# Nanobody substitutions at the uridine kinase interface

The target is uridine kinase from Actinomycetes.

Target sequence: MSAPVQRRFSDISHLRQVIDARRLERGRPIVVGVSGYGGSGKSTLARDVVEGRSAMIRMRGDDFLDPSRSHRRSSDWDGVDRCRLVSEVLAPFREERESTFHRYDWSRRELGEPESVPAGEVLVVDLIGLFHPESLPALDLTIWMDVPLEAARERGMRRDEELGRDHSRLWEEVWVPNEVDFDRNHAPRDSAEILYSA

Starting nanobody, numbered sequentially along the chain: QVQLQESGGGSVQAGGSLTLSCAASGYTYRIYGMGWFRQAPGKENEGVAAIYYNSGSTTYADSVKGRFTISRDNAKDTVYLRMNSLKPEDTAIYYCASSVRRTGSTYGDLYWGQGTQVTVSS

Predicted structure:
Amino acid sequence: MSAPVQRRFSDISHLRQVIDARRLERGRPIVVGVSGYGGSGKSTLARDVVEGRSAMIRMRGDDFLDPSRSHRRSSDWDGVDRCRLVSEVLAPFREERESTFHRYDWSRRELGEPESVPAGEVLVVDLIGLFHPESLPALDLTIWMDVPLEAARERGMRRDEELGRDHSRLWEEVWVPNEVDFDRNHAPRDSAEILYSA
Amino acid sequence: QVQLQESGGGSVQAGGSLTLSCAASGYTYRIYGMGWFRQAPGKENEGVAAIYYNSGSTTYADSVKGRFTISRDNAKDTVYLRMNSLKPEDTAIYYCASSVRRTGSTYGDLYWGQGTQVTVSS
Repeated sequence: MSAPVQRRFSDISHLRQVIDARRLERGRPIVVGVSGYGGSGKSTLARDVVEGRSAMIRMRGDDFLDPSRSHRRSSDWDGVDRCRLVSEVLAPFREERESTFHRYDWSRRELGEPESVPAGEVLVVDLIGLFHPESLPALDLTIWMDVPLEAARERGMRRDEELGRDHSRLWEEVWVPNEVDFDRNHAPRDSAEILYSA
Repeated sequence: QVQLQESGGGSVQAGGSLTLSCAASGYTYRIYGMGWFRQAPGKENEGVAAIYYNSGSTTYADSVKGRFTISRDNAKDTVYLRMNSLKPEDTAIYYCASSVRRTGSTYGDLYWGQGTQVTVSS
């Protein structure tokens, strides 16, 4: 699949205009993928985009992070359950089919009970490792949070400290190396139509 | 197949009002939504407003919210864009667009009008 022509945005108003136009162009519910490094602000952007817009819903991609695999080294972010995200959520949403999905239950380290996908016309999903051949075909618009890996790591580690969590070893030994390998293997930034930097 | 005819463009002084209309004709099976886009010289095409037939919901660009209103004639495949408090930066060619689904399709095809010029003098 060819790399898209990339546009830079720094404000929510322009982003919402593009989303609204894409919804009209596709003539169906659309899926907007927000990706970037851990700590880059994906979840904040996803929340801000849908805020006050009743036709837009957010799906947290972290619900598809396998707790057993996401804390281990992987050159391909294997702990990101992209295929299940696509089959349970993204494809049905784009096809206007009702579906149920299972989020990971971190306390049990297993899939939880089935849940219904909320109704909507735009689904925004924010997830690390999302821009991968397994999931890219299910995305109608791709947004990369354009924060360099080192800066994103610093932000993410600071947030963990503020929450009373010491994940410094995971950042250094697992998550950052996984991102480096994922960049080499897939060049996920190149898959984005939109580079976002606030 | 689907043809869109815009009307209502023209010249107006800043602070004035105009109403654009767009009539869809031809073999139309199911309209998903209709909207307005605009393009000023040297600028990118931007979405202005849309109305969706499945819900009646509307969307607006932030730059026109509160000043522009999109509506439709329920008896006809016609939409209107009422533009109040016009500013020189609203000067552009305005294009109507309609997203139309064919029988059995899970996606729409987008059709465009020819465009109508709106010029706002300061």

All structures and effects on binding are computed, and none has been tested by experiment.

## CDR2 and the helix around target Asp20

Round 1 puts phenylalanine in place of binder Tyr52, which lies against target Arg23 and Leu24 and hydrogen-bonds to the backbone of Asp20. With this substitution, predicted affinity stays about where it was. The ring keeps both its neighbours, so the lost hydroxyl appears dispensable. The starting design remains the template, the best design so far.

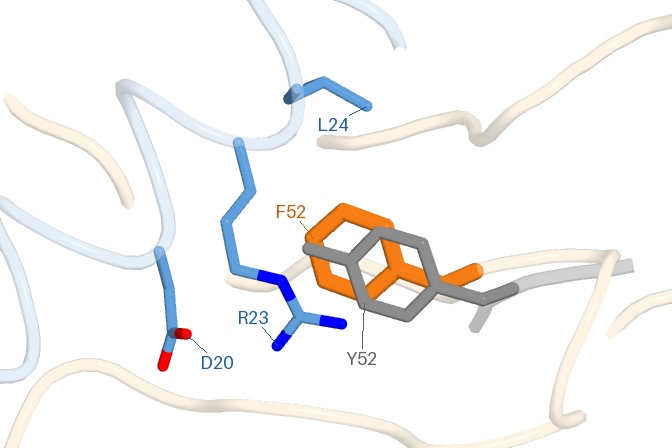
Phenylalanine in place of Tyr52, with the old side chain gray, the new one orange, and target Asp20, Arg23 and Leu24 blue. In every panel, a dashed line is a polar contact in that particular model; the discussion ignores those that don't recur across predictions.

Round 2 tries asparagine in place of binder Thr59, which rests on target Asp20. The model marks this as probably a worse binder, and it is dropped. Asparagine still meets Asp20, but binder Glu46 loses its hydrogen bond to target Gln17. The branched threonine may seat this surface better.

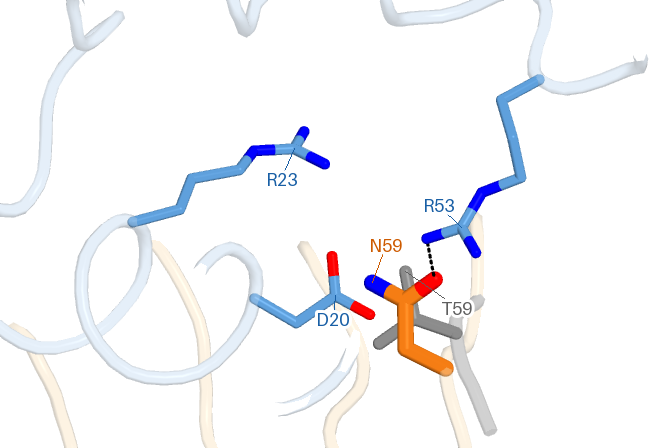
Asparagine in place of Thr59, near target Asp20, Arg23 and Arg53.

## CDR3, CDR2 and the target stretch from Arg23 to Arg28

Round 3 introduces tyrosine in place of binder Ser99, which touches target Leu24 and hydrogen-bonds to its backbone. In silico, this should lower affinity sharply, so serine stays. The variant cannot be placed reliably on the target, plausibly because an aromatic ring is too large for a site so near the target backbone.

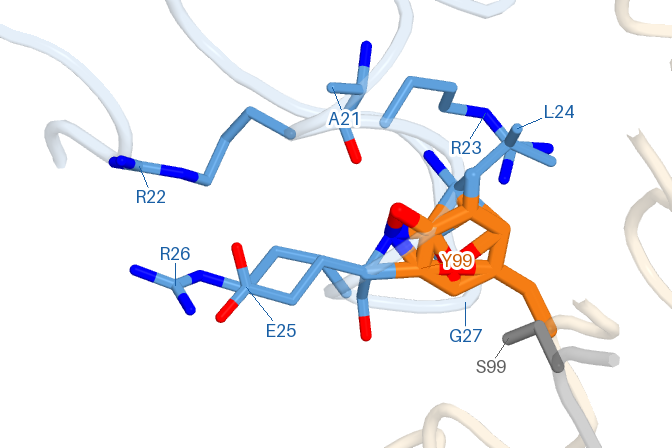
Tyrosine in place of Ser99, with the target stretch from Ala21 to Gly27.

Round 4 places glutamate at binder position 107 in place of tyrosine, which only grazes target Arg26, Gly27 and Arg28. Once this substitution is made, the binder is expected to grip more tightly than the template does. Glu107 lies against Arg28 and forms a salt bridge with it, while binder Tyr32 gains a hydrogen bond to target Arg23. An acid probably suits this arginine-rich loop. The variant becomes the template.

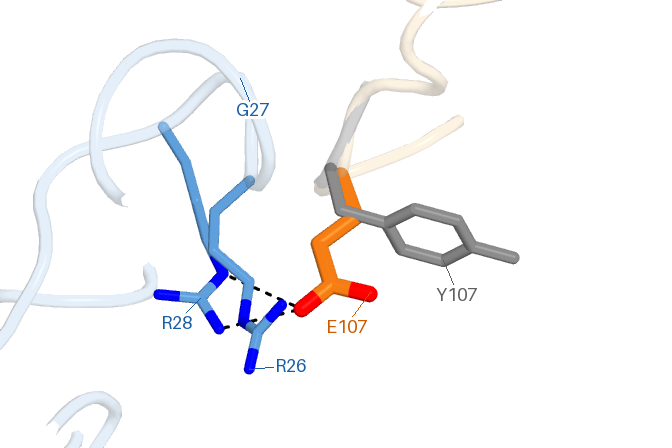
Glutamate in place of Tyr107, beside target Arg26, Gly27 and Arg28.

Round 5 combines serine in place of binder Asn54, a hydrogen-bond partner of target Glu121, with tyrosine in place of Glu107, which pairs with target Arg28. Predicted binding drops steeply, and neither is kept. Ser54 makes no lasting contact, and Tyr107 only brushes the target loop. Losing polar links in both binder loops probably explains the drop, though their shares are not separated.

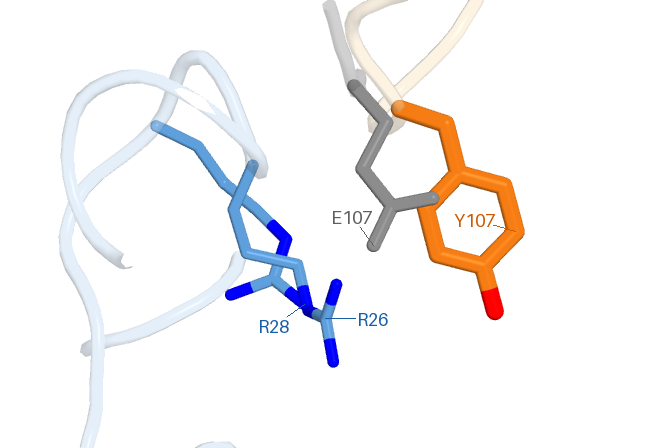
Tyrosine in place of Glu107, beside target Arg26 and Arg28.

Round 6 puts aspartate in place of binder Ser57, which scarcely reaches target Arg23, and glycine in place of Glu107, the partner of target Arg28. The computed verdict is an improved binder, and both enter the template. Asp57 forms a salt bridge with Arg23, while Gly107 gives up the one with Arg28. The new charge pair may outweigh the old, or glycine may let CDR3 settle more comfortably.

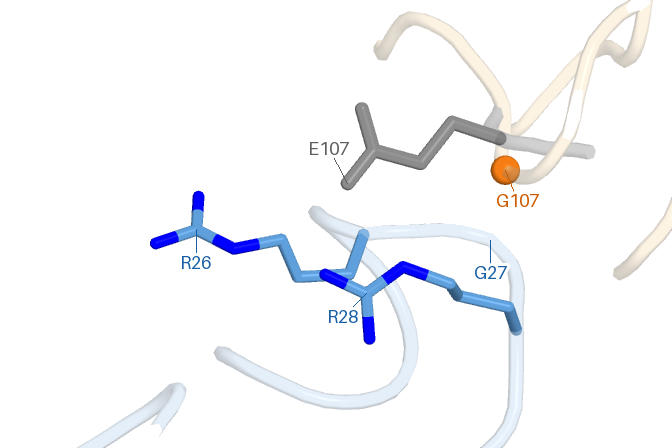
Glycine in place of Glu107, beside target Arg26, Gly27 and Arg28.

Round 7 tries serine in place of binder Tyr52, whose ring covers target Arg23 and Leu24, and arginine in place of Gly108, whose backbone hydrogen-bonds to that of target Arg26. With this pair, predicted affinity falls a long way, and the template stands. No dependable bound arrangement emerges. Losing the ring and crowding a positive side chain against a positive loop could each be responsible.

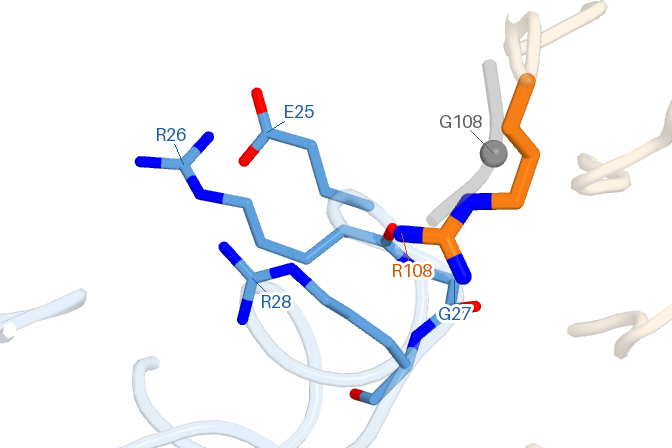
Arginine in place of Gly108, overlaid on the earlier design's pose beside target Glu25, Arg26, Gly27 and Arg28.

Round 8 brings aspartate in place of binder Gly108, the backbone partner of target Arg26, and phenylalanine in place of Leu110, which sits against target Leu24 and Glu25. The prediction is probably a much worse binder, and the pair is discarded. The nanobody shifts, neither new residue holds a contact, and binder Ser99 loses its packing against Leu24. One or both larger side chains may not fit the original site.

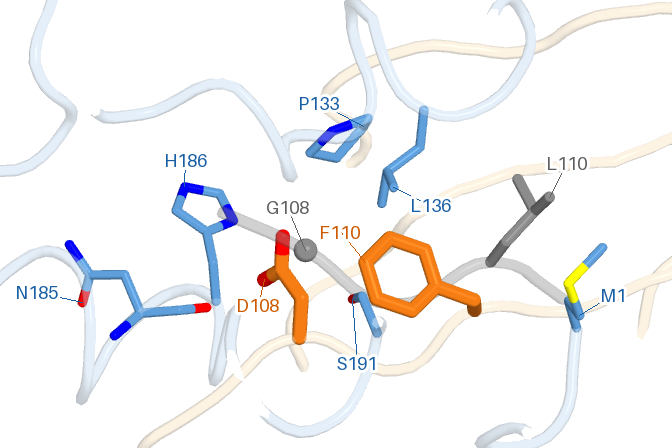
Phenylalanine in place of Leu110 and aspartate in place of Gly108, with the old binder overlaid on the new pose near target Met1, Pro133, Leu136, Asn185, His186 and Ser191.

Round 9 uses phenylalanine in place of binder Ala97, which lightly touches target Leu24. In silico, this should greatly lower affinity, so alanine stays. The new ring does lie against Leu24, but binder Phe37 loses its contacts with target Ala21 and Leu24, and binder Glu46 its bond to target Gln17. The added bulk seems to push the framework off the helix.

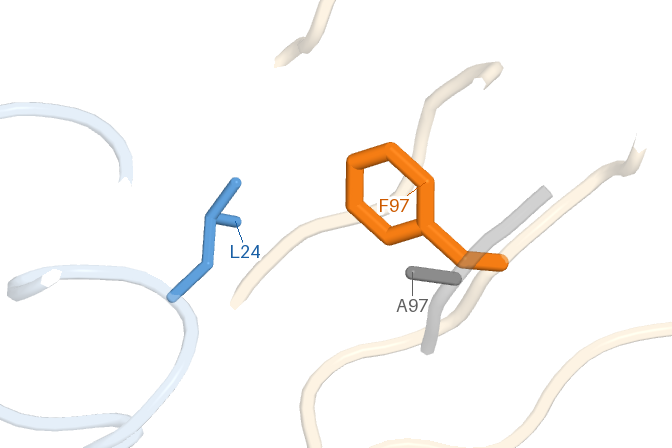
Phenylalanine in place of Ala97, next to target Leu24.

## CDR1, CDR2 and the surrounding target charges

Round 10 puts glutamine in place of binder Tyr32, which lies over target Gly27 and Arg28 and hydrogen-bonds to Glu121. Once it is made, the binder is expected to grip more loosely than the template, which is retained. Gln32 keeps only Gly27, and binder Arg101 loses its links to target Gly27 and Glu96. The ring may both cover the loop and help position Arg101.

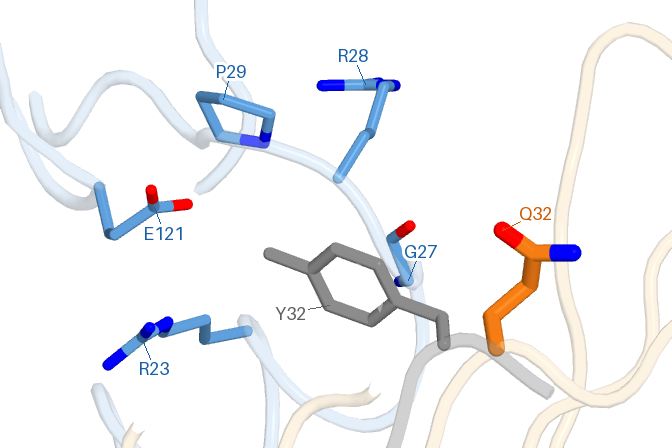
Glutamine in place of Tyr32, among target Arg23, Gly27, Arg28, Pro29 and Glu121.

Round 11 pairs phenylalanine in place of binder Tyr52, which contacts target Asp20, Arg23 and Leu24, with arginine in place of Asn54, now only just within reach of target Glu121. Modelled binding rises, and both join the template. Phe52 preserves the ring contacts, Arg54 forms a salt bridge with target Glu96, and binder Ser55 takes over from Tyr32 in bonding to Glu121. Phenylalanine alone is neutral in round 1, which hints at position 54, although the template has since changed.

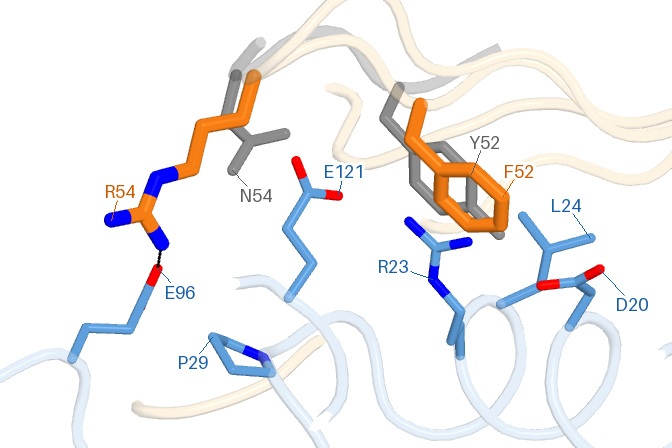
Phenylalanine in place of Tyr52 and arginine in place of Asn54, with target Asp20, Arg23, Leu24, Pro29, Glu96 and Glu121.

Round 12 tries glutamate in place of binder Asp57, which now pairs with target Arg23 and Arg53 and touches Ala55. The computed verdict is an equivalent binder, so aspartate stays. Glutamate keeps both salt bridges, suggesting that charge matters more here than length.

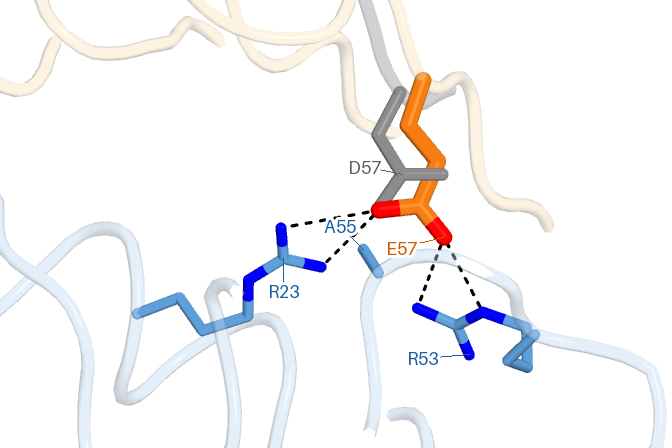
Glutamate in place of Asp57, facing target Arg23, Arg53 and Ala55.

Round 13 puts serine in place of the same Asp57, between the two target arginines. With serine, predicted affinity falls, and aspartate is again kept. Both salt bridges vanish, leaving faint contact with target Arg23 and Ala55. This single substitution supports the inference that the negative charge contributes in its own right.

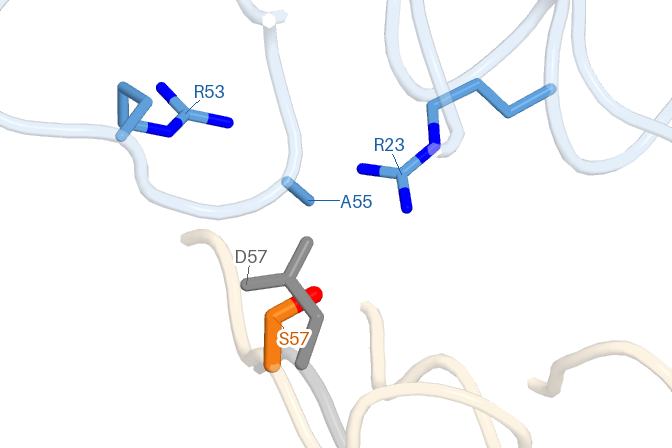
Serine in place of Asp57, facing target Arg23, Arg53 and Ala55.

## The three CDRs around target Leu24, Gly27 and Glu121

Round 14 combines glutamine in place of binder Ser55, which hydrogen-bonds to target Glu121, with histidine in place of Gly108, bonded to the backbone of target Arg26. The model marks this as probably a worse binder, and neither is adopted. Gln55 touches target Ala55 and Glu121 without the hydrogen bond, while His108 still bonds to Arg26 and rests against the loop. The contacts do not clearly explain the decline.

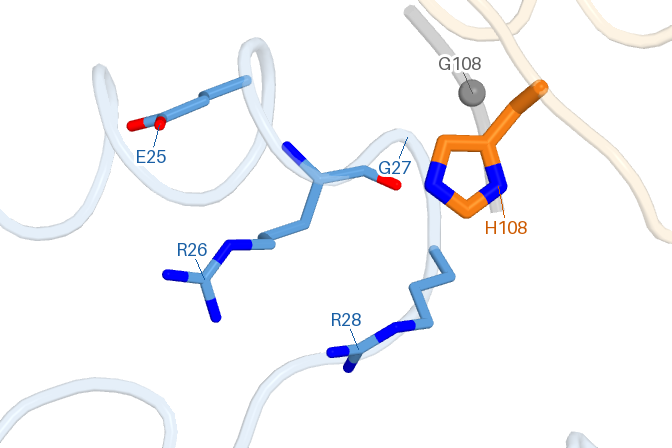
Histidine in place of Gly108, beside target Glu25, Arg26, Gly27 and Arg28.

Round 15 introduces valine in place of binder Gly33, which skims target Leu24, and phenylalanine in place of Arg54, the partner of target Glu96. In silico, these should lower affinity severely, and the template is unchanged. The model finds no convincing complex. Valine may lack room beside Leu24, or phenylalanine may suit its acidic surroundings poorly, but neither effect is isolated.

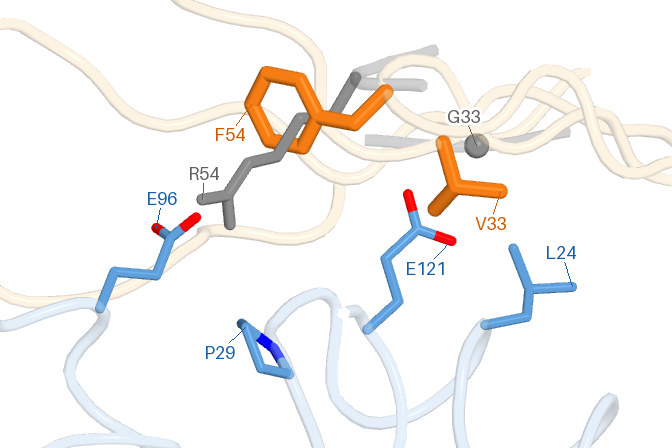
Phenylalanine in place of Arg54 and valine in place of Gly33, with target Leu24, Pro29, Glu96 and Glu121.

Round 16 puts aspartate in place of binder Tyr32, which covers target Gly27 and Arg28, and histidine in place of Gly107, which hardly meets that loop. Once both are made, the expected grip is looser than the template's, so they are dropped. His107 lies against target Arg26 and Arg28, but Asp32 keeps only Gly27, and binder Arg101 loses its bridge to target Glu96. The resemblance to round 10 suggests, without proving, that the missing ring matters.

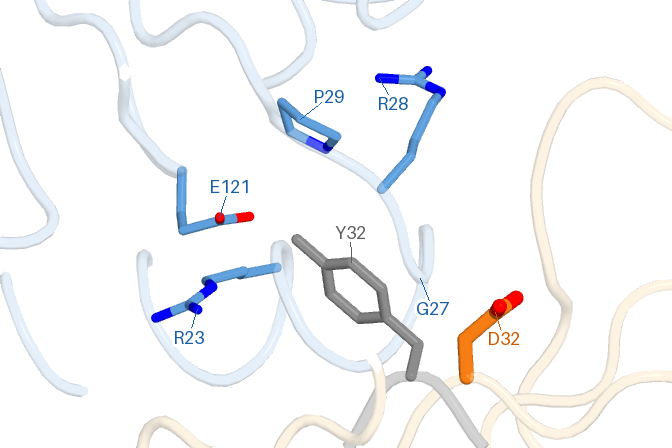
Aspartate in place of Tyr32, among target Arg23, Gly27, Arg28, Pro29 and Glu121.

Round 17 tries glutamate in place of binder Phe52, which rests on target Arg23 and Leu24. Predicted binding drops heavily, and phenylalanine stays. There is no trustworthy structure to inspect, but burying a charge against Leu24, close to the acidic target Asp20, probably costs more than attraction to Arg23 could repay.

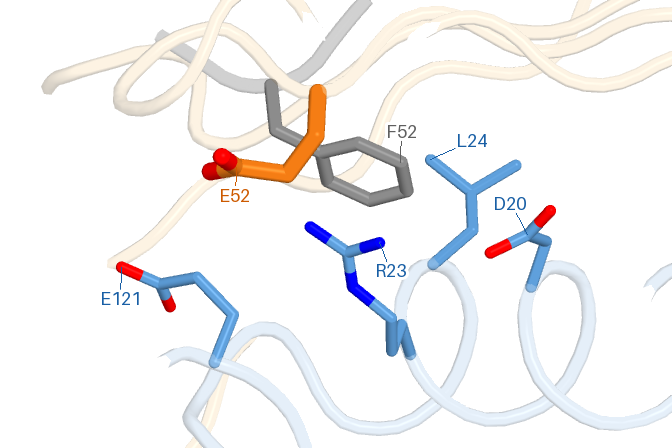
Glutamate in place of Phe52, near target Asp20, Arg23, Leu24 and Glu121.

Round 18 pairs tyrosine in place of binder Arg54, bridged to target Glu96, with alanine in place of Thr106, in marginal contact with target Arg28 and Arg94. The computed verdict is an equivalent binder, and the template stands. Both new residues touch the target only lightly, while binder Phe52 gains contact with target Asp20 and the backbone of binder Ser55 bonds to target Glu121. The salt bridge from position 54 therefore appears replaceable.

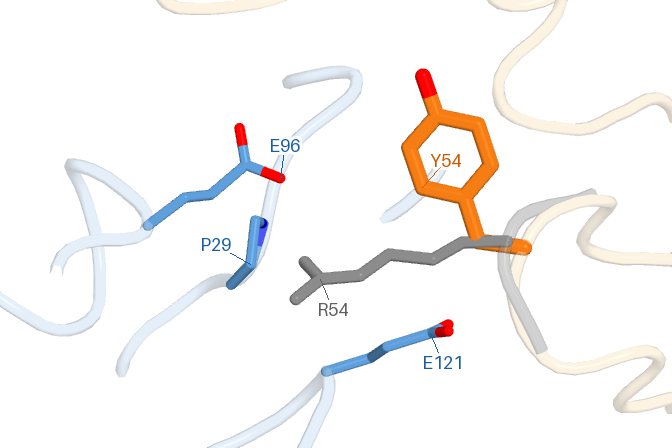
Tyrosine in place of Arg54, near target Pro29, Glu96 and Glu121.

## The whole interface

The best design is the template from round 11, with phenylalanine in place of Tyr52, arginine in place of Asn54, aspartate in place of Ser57 and glycine in place of Tyr107. It is predicted to bind far better than the start, and its interface is modelled with confidence.

Final sequence: QVQLQESGGGSVQAGGSLTLSCAASGYTYRIYGMGWFRQAPGKENEGVAAIFYRSGDTTYADSVKGRFTISRDNAKDTVYLRMNSLKPEDTAIYYCASSVRRTGSTGGDLYWGQGTQVTVSS

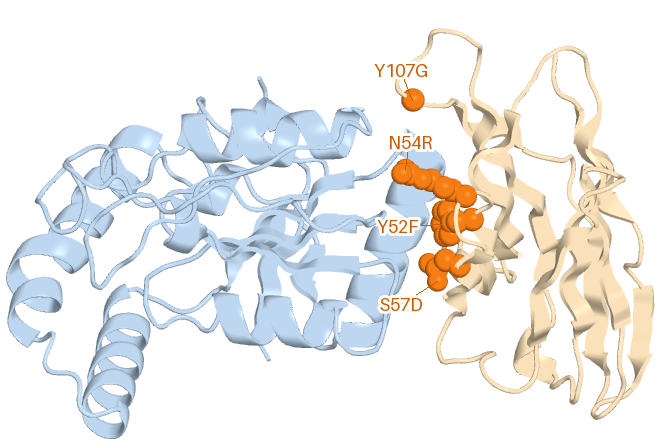
The whole final complex, with the target pale blue, the binder pale orange and the side chains that differ from the start as orange spheres.

The predictions favor a binder that surrounds target Leu24 with hydrophobic side chains: Phe37, Leu110 and an aromatic ring at 52, with or without a hydroxyl. Small residues, Ser99 and Gly108, bond to the adjoining target backbone, while binder Tyr32 covers target Gly27 and Arg28.

Around this core, they favor an acid of either length at binder position 57, facing target Arg23 and Arg53. Binder Arg54 and Arg101 pair with target Glu96, although tyrosine at 54 is tolerated alongside Ala106. Threonine is preferred to asparagine at 59, and both glutamate and glycine at 107 appear in improved designs.

They argue against bulk at binder positions 97 and 99, and against removing the rings at 32 and 52. Replacing Gly108 also looks risky, though it is only ever changed alongside another residue. A new contact is unlikely to help if it disturbs the fit around target Leu24.